# Side-chain swaps in a nanobody against an Eisenbergiella response regulator

The target was a response regulator from Eisenbergiella, possibly a single domain of the protein.

Target sequence: MEVVIFYDKEAEWYKQCMSEPETDCRLYFRPWEKVYENEWLEEGGPSLAAVVVNGAAGMNCCHEIRKRSRGLPVLWVSDQEGFLAESRRIPVQEFWTQPVSCRLLKRIIQCMLAEYRKSRPSG

The site comprised a strand (E94 to T97), the following loop (Q98 to S101), a helical face (R103, L104, R107, I108, C111 and M112), and E81 on another helix.

The binder was a 124-residue nanobody with this starting sequence: QVQLQESGGGLVQAGGSLRLSCATSTHTLSRYPMAWFRQAPGKEREFVAVLYNFLGLTDYANSVKNRFTISRDNAKNTVYLQMNSLKPEDTAVYYCAAHTRNGTLTKPSDFDNWGQGTQVTVSS

Structure prediction before any mutation:
């Protein structure tokens, strides 16, 4: 499974402390502006997208992901609680507010991936 | 606003076990991240454990990891702290806390609702 993590300057430090949550899972980090490019969707795309992006840029990133993929699970970590209502409209699967530690972010991703496996139609 | 009431504190010998309860006024307990904090005399409140409102996700202070377990019973609107292998340094007033959002919830300032506390004393 592959997880893309879109980040802004305030969240870049996650690259230094995050490790893969499981041996069959790979994390790859992209500046959030890369959400508008096609690269992250190649080869079938990721199993989960995390948007760790403050302010309206985070909201725009989540909207773009949802525009391109209706089924991709999205985790949105924002600095603003006020985006909770919008997170439900987009929708994203999980909305969390900063601060979120590296260890906590990894555990949230692990839980979301495990939930995704249970909902897969393979049986 | 959530009303919180702790119970189950008392005196216990080192190595013993105790279960604290936190009764809540809401029938929607599963919607709230819940935590336990403790405060020894002359010290600030310190984080013990948190139960997030997300797939049963929990976290613990390093000093209590593998000895304490936070859990909830939504039918009883109650949160528990199971404390095993107790040490004298676990002696404190234990507080239940609730908040309305997920995030790293490890500081007293992260929580808007508090119980009144229950005393736990661990004798050597």
């Amino acid at each position: 499974m592959e997880v893309v993590i879109f980040y802004d300057k305030e969240a870049e430090w996650y690259k230094q402390c995050m490790s893969e949550p499981e041996t069959d899972c790979r994390l790859y980090f992209r500046p959030w502006e890369k959400v508008y490019e096609n690269e992250w969707l190649e080869e079938g795309g990721p199993s989960l997208a995390a948007v760790v992006v403050n302010g309206a840029a985070g909201m725009n990133c989540c909207h773009e992901i949802r525009k391109r993929s209706r089924g991709l699970p999205v985790l949105w970590v924002s600095d603003q609680e006020g985006f909770l209502a919008e997170s439900r409209r987009i929708p994203v699967q999980e909305f969390w507010t900063q601060p979120v530690s590296c260890r906590l972010l990894k555990r949230i991703i692990q839980c979301m991936l495990a939930e995704y496996r249970k909902s897969r139609p393979s049986g | 606003q959530v009303q919180l009431q702790e119970s189950g504190g008392g005196l216990v010998q080192a190595g013993g076990s105790l279960r604290l309860s936190c009764a809540t006024s809401t029938h929607t307990l599963s919607r709230y991240p819940m935590a336990w904090f403790r405060q020894a005399p002359g010290k600030e409140r310190e984080f013990v454990a948190v139960l997030y409102n997300f797939l049963g996700l929990t976290d613990y202070a390093n000093s209590v990891k593998n000895r304490f377990t936070i859990s909830r019973d939504n039918a009883k609107n109650t949160v528990y702290l199971q404390m095993n292998s107790l040490k004298p340094e676990d002696t404190a007033v234990y507080y239940c806390a609730a908040h309305t959002r997920n995030g790293t919830l490890t500081k007293p300032s992260d929580f808007d609702n508090w119980g009144q506390g229950t005393q736990v004393t661990v004798s050597s």

Numbering is sequential along each chain and follows no antibody scheme. All structures and binding effects described here were computed, and none was measured. Each design was made from the best one so far, called the incumbent.

## L57M

Binder L57, in CDR2, rested against target R107. Replacing it with methionine was predicted to be harmless but no help, and the starting design remained the incumbent. M57 reached target W96 as well as R107, so an added contact did not in itself bring a gain.

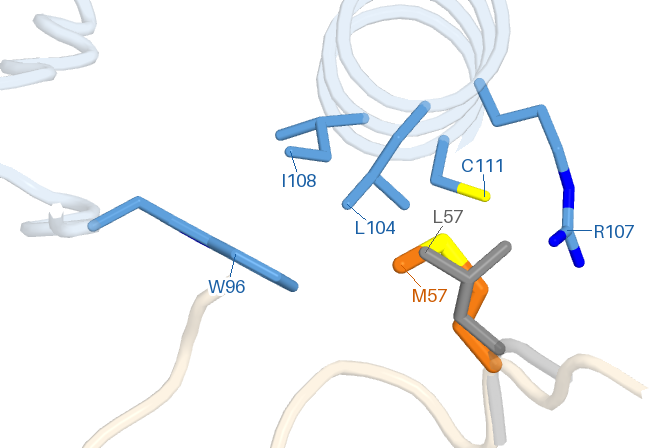
L57M with target W96, L104, R107, I108 and C111; the old side chain is gray, the new one orange and the target's residues blue. Throughout, dashed lines are the polar contacts of just the one model drawn; the text goes by what most predictions agree on, which may be fewer bonds.

## G103R

In CDR3, binder G103 only grazed target W96 and T97. The swap to arginine was computed to be favorable and was carried forward. The new side chain lay against target P99, probably covering loop surface that glycine could not reach.

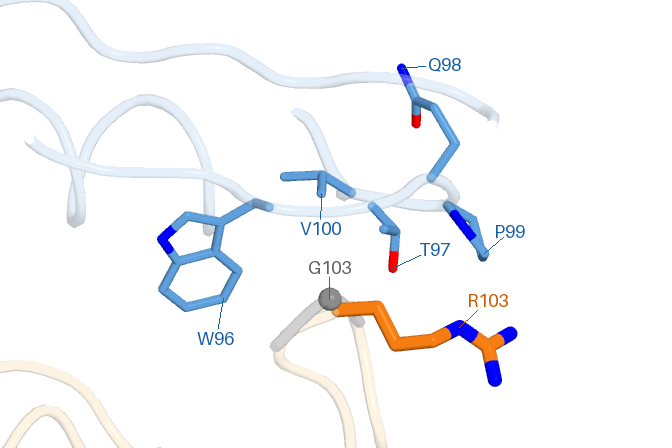
G103R beside target W96 to V100.

## P33N and T104E

Binder P33, in CDR1, had no stable target contact. T104, in CDR3, shared a backbone hydrogen bond with target P99 and also bonded to the backbone of S101. Together, P33N and T104E were predicted to be helpful, and both entered the incumbent.

N33 stayed off the target. E104 kept both bonds, added another to target S101 and leaned on target L104. Elsewhere, binder R101 reached target L84, and binder R103 formed a salt bridge with E81. Glutamate's greater reach and hydrogen-bond-accepting carboxylate plausibly suited this loop, although the design did not separate the swaps.

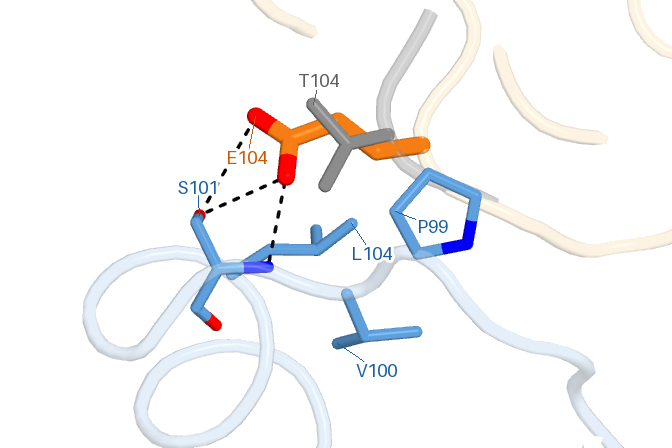
T104E with target P99, V100, S101 and L104.

## D59N and R101G

Binder D59, in CDR2, formed a salt bridge with target R103, while R101, in CDR3, formed one with E81 and touched L84. Changing them to asparagine and glycine was computed to be neutral, and the incumbent stood. N59 merely brushed target R103 and R107, and G101 had no lasting contact. The lost bridges may have been worth little, as is common where water competes for charged groups.

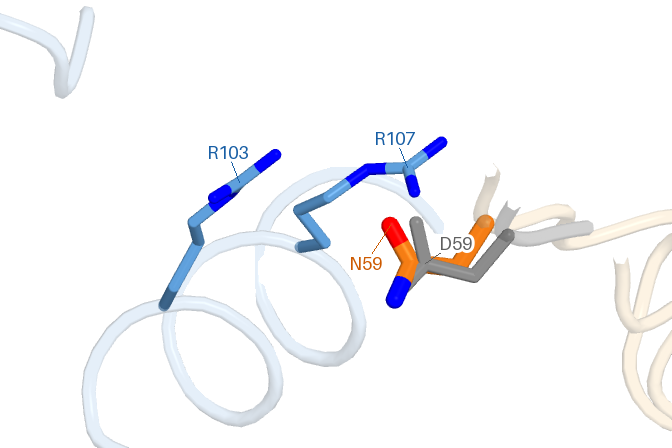
D59N with target R103 and R107.

## Y52F, F54W and R103Y

In CDR2, binder Y52 lay against target W96 and L104, and F54 sat among E94, W96, I108, C111 and M112. Binder R103 paired with target E81. The design carrying Y52F, F54W and R103Y was computed to be unfavorable and was dropped.

F52 kept only W96, W54 retained just a faint contact with E94, and Y103 traded the salt bridge for contact with P99. Tryptophan may have been too bulky for the hydrophobic patch that phenylalanine occupied, but any of the swaps could have contributed.

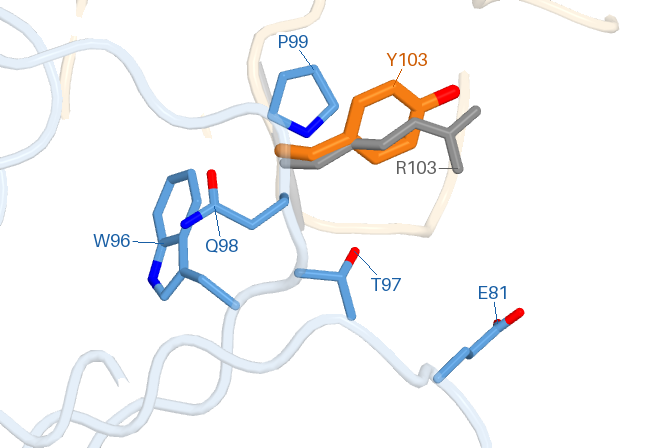
R103Y with target E81 and W96 to P99.

## H99I

Binder H99, in CDR3, made no persistent contact with the target. Isoleucine here was predicted to be helpful and was kept. I99 did not engage the target either, while binder R103 shifted from target E81 to P99 and binder R101 left L84. These contacts did not explain the gain, though an effect on the shape of CDR3 was possible.

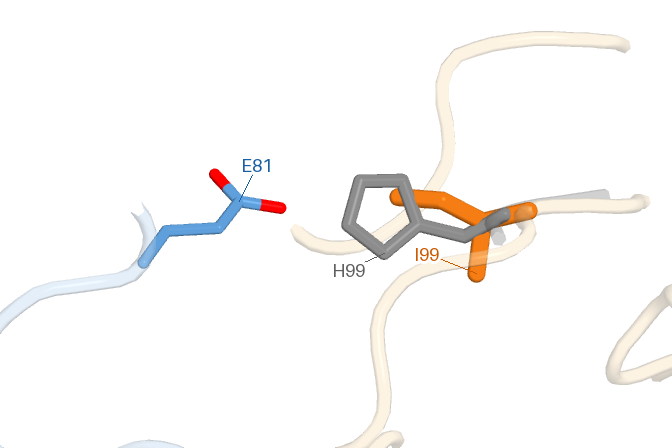
H99I with target E81.

## L55G, L57I and R103K

In CDR2, binder L55 touched target C111 and E115, and L57 touched R107. In CDR3, binder R103 rested on target P99. The combination of L55G, L57I and R103K was computed to be favorable and became the incumbent.

I57 now nestled against target L104, R107, I108 and C111. G55 only skimmed C111, K103 lay loosely along target W96 to P99 and L104, and binder D59 lost a salt bridge with target R107. Removing the side chain at 55 may have let the branched isoleucine settle onto the helix, but no swap could be credited alone.

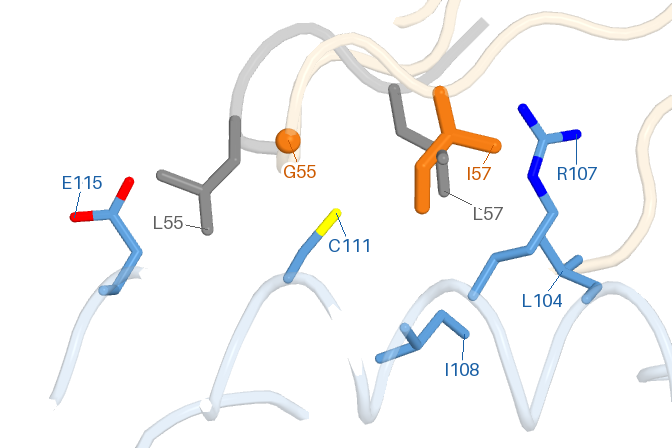
L57I and L55G with target L104, R107, I108, C111 and E115.

## R31N, T100D and T106L

Binder R31 in CDR1 and T100 and T106 in CDR3 all lacked stable target contacts. Swapping them for asparagine, aspartate and leucine, respectively, was predicted to be harmful, and none was retained.

N31 remained uninvolved, L106 reached target P99, and D100 placed a negative charge near target E81. Binder K103 replaced R101 as the partner of E81, and binder F54 lost contact with W96. Charge repulsion and looser aromatic packing were both plausible causes.

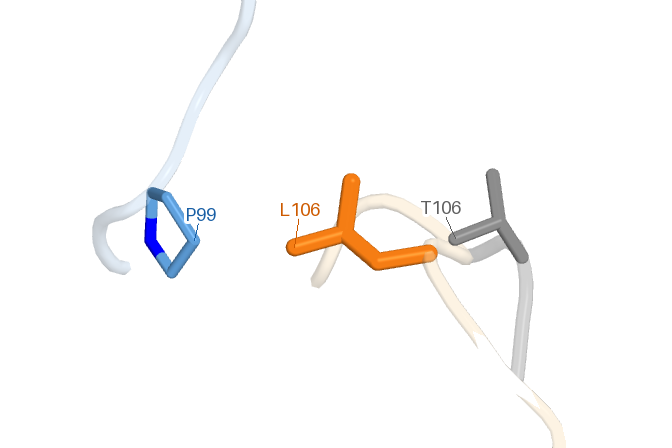
T106L with target P99.

## I57F

Binder I57 contacted L104, R107, I108 and C111 on the target helix. Phenylalanine in its place was computed to be unfavorable, so isoleucine stayed. The ring kept the other partners but lost C111, suggesting that a large, flat side chain fitted this surface less closely.

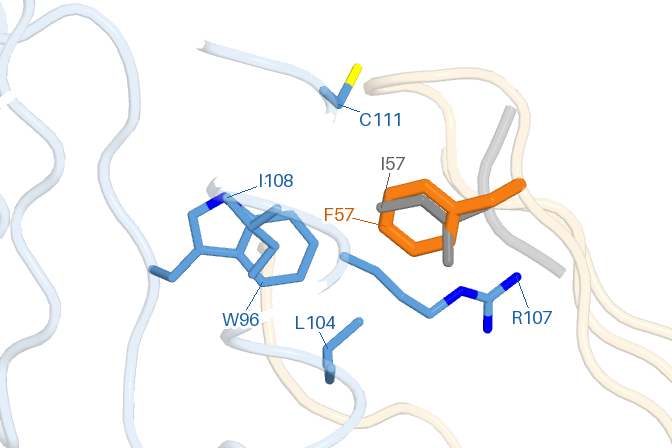
I57F with target W96, L104, R107, I108 and C111.

## N53S, T106L and F111V

This design changed binder N53 in CDR2 to serine, and T106 and F111 in CDR3 to leucine and valine. None of the old residues touched the target consistently. The set was predicted to be harmful and was discarded.

The new residues made no steady contacts either. Although binder N102 gained a hydrogen bond to target F95, CDR2 loosened: Y52 lost target L104, F54 lost W96, and T58 lost its backbone hydrogen bond to target R107. One or more of the replaced residues may have supported the binding loops from within.

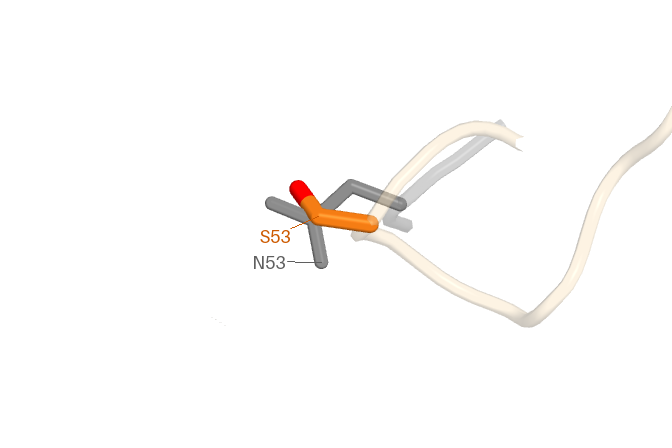
N53S, with no target residue near enough to be drawn.

## E104A

Binder E104 hydrogen-bonded to target P99 and S101 and lay against P99 and L104. Shortening it to alanine was computed to be strongly unfavorable, and the incumbent was unchanged. A104 preserved the P99 contacts, including the backbone bond, but lost S101 and L104. A new salt bridge between binder K103 and target E81 did not compensate, which suggested that the glutamate side chain was a major anchor.

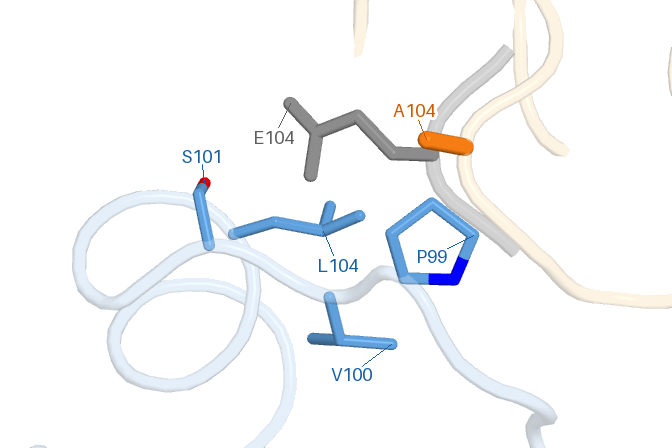
E104A with target P99, V100, S101 and L104.

## I57E

Glutamate next replaced binder I57, the residue seated against target L104, R107, I108 and C111. The swap was predicted to be very harmful and was rejected. The complex could not be modelled reliably, so no new contacts could be assigned. Burying a carboxylate on this largely nonpolar patch probably cost more than pairing with target R107 could repay.

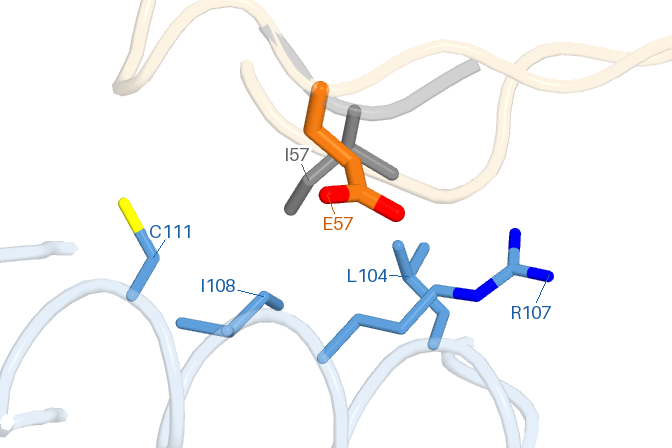
I57E with target L104, R107, I108 and C111.

## R31N

Binder R31, which had no regular partner on the target, was now changed to asparagine alone. This was predicted to be harmless, without benefit, and was not adopted. N31 likewise made no stable contact. The earlier loss with R31N, T100D and T106L therefore probably arose from one or both CDR3 swaps.

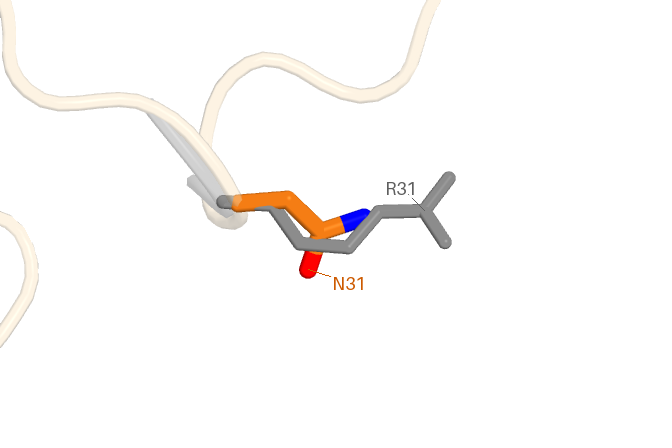
R31N, with no target residue within drawing range.

## I57V

Valine removed a single carbon from binder I57, which spanned target L104, R107, I108 and C111. The design was computed to be highly unfavorable and was set aside. V57 touched only target R107, while binder F54 lost W96 and T58 lost its hydrogen bond to R107. Branching alone was apparently insufficient, and isoleucine's extra reach seemed to help seat the rest of CDR2.

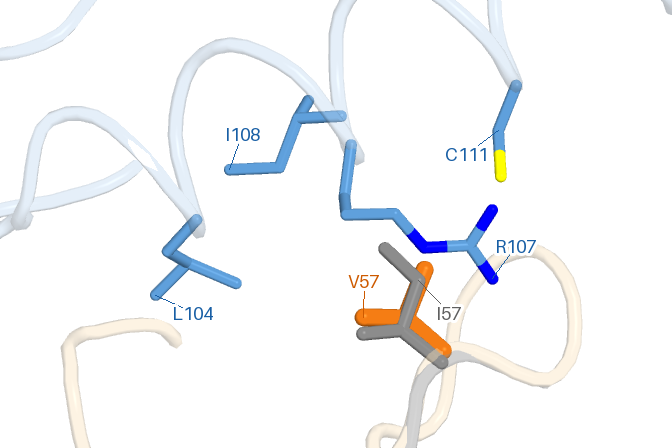
I57V with target L104, R107, I108 and C111.

## K103D

Binder K103 made only glancing contacts with target W96 to P99 and L104. Reversing its charge with aspartate was predicted to be severely harmful, and lysine was retained. D103 made the same light contacts, so these did not explain the loss. Repulsion from target E81 was a possible cause, since arginine and lysine here had each paired with it in some designs.

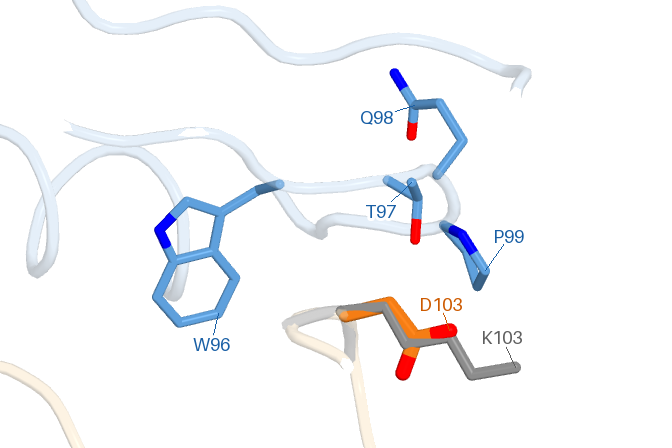
K103D with target W96, T97, Q98 and P99.

## K107G

Binder K107, in CDR3, had no sustained target contact. The swap to glycine was computed to be neutral, leaving the incumbent in place. G107 also stayed out of the interface, suggesting that this side chain contributed little.

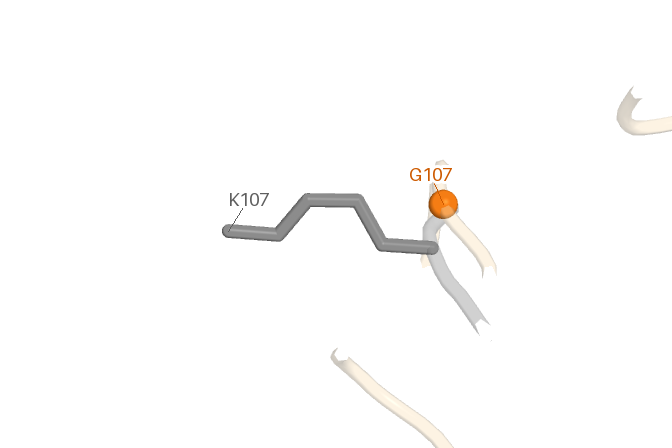
K107G, with no target residue close enough to show.

## P33N, L55G, L57I, H99I, G103K and T104E combined

The best design overall was the incumbent established by L55G, L57I and R103K, which also inherited P33N, H99I and T104E. It was computed to be far more favorable than the start, and its interface was predicted with confidence.

Final sequence: QVQLQESGGGLVQAGGSLRLSCATSTHTLSRYNMAWFRQAPGKEREFVAVLYNFGGITDYANSVKNRFTISRDNAKNTVYLQMNSLKPEDTAVYYCAAITRNKELTKPSDFDNWGQGTQVTVSS

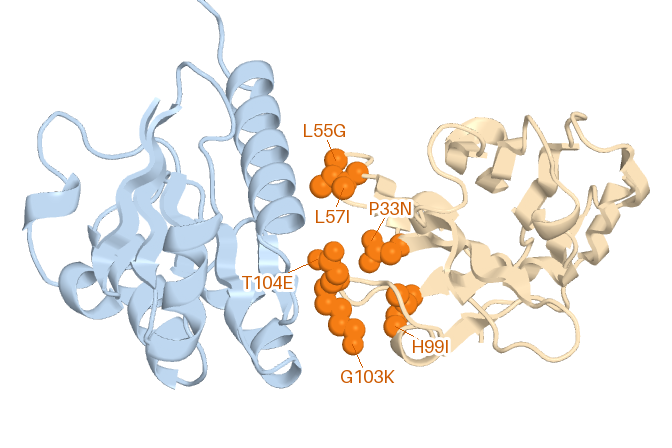
The final complex, with the target pale blue, the binder pale orange and side chains that differ from the start as orange spheres.

## What this target wants from a binder

The predictions favored a closely fitted hydrophobic CDR2 against the target's strand and helix. Binder Y52 covered target W96 and L104, F54 lay among W96, I108, C111 and M112, and the T58 backbone bonded to target R107. With glycine at binder position 55, isoleucine was preferred at 57: phenylalanine was unfavorable, and valine and glutamate much more so.

In CDR3, the predictions favored glutamate at binder position 104, bonding to target P99 and S101, alongside N102 against W96 and T97. They also favored a long, basic side chain at binder position 103 and isoleucine at the noncontacting position 99. The salt bridges of binder D59 and R101 appeared dispensable when removed together.

The predictions argued against aspartate at binder position 103 and alanine at 104. Less certainly, because these swaps came in groups, they also discouraged enlarging binder F54, placing an acid near target E81, and disturbing possible loop supports such as binder N53 and F111.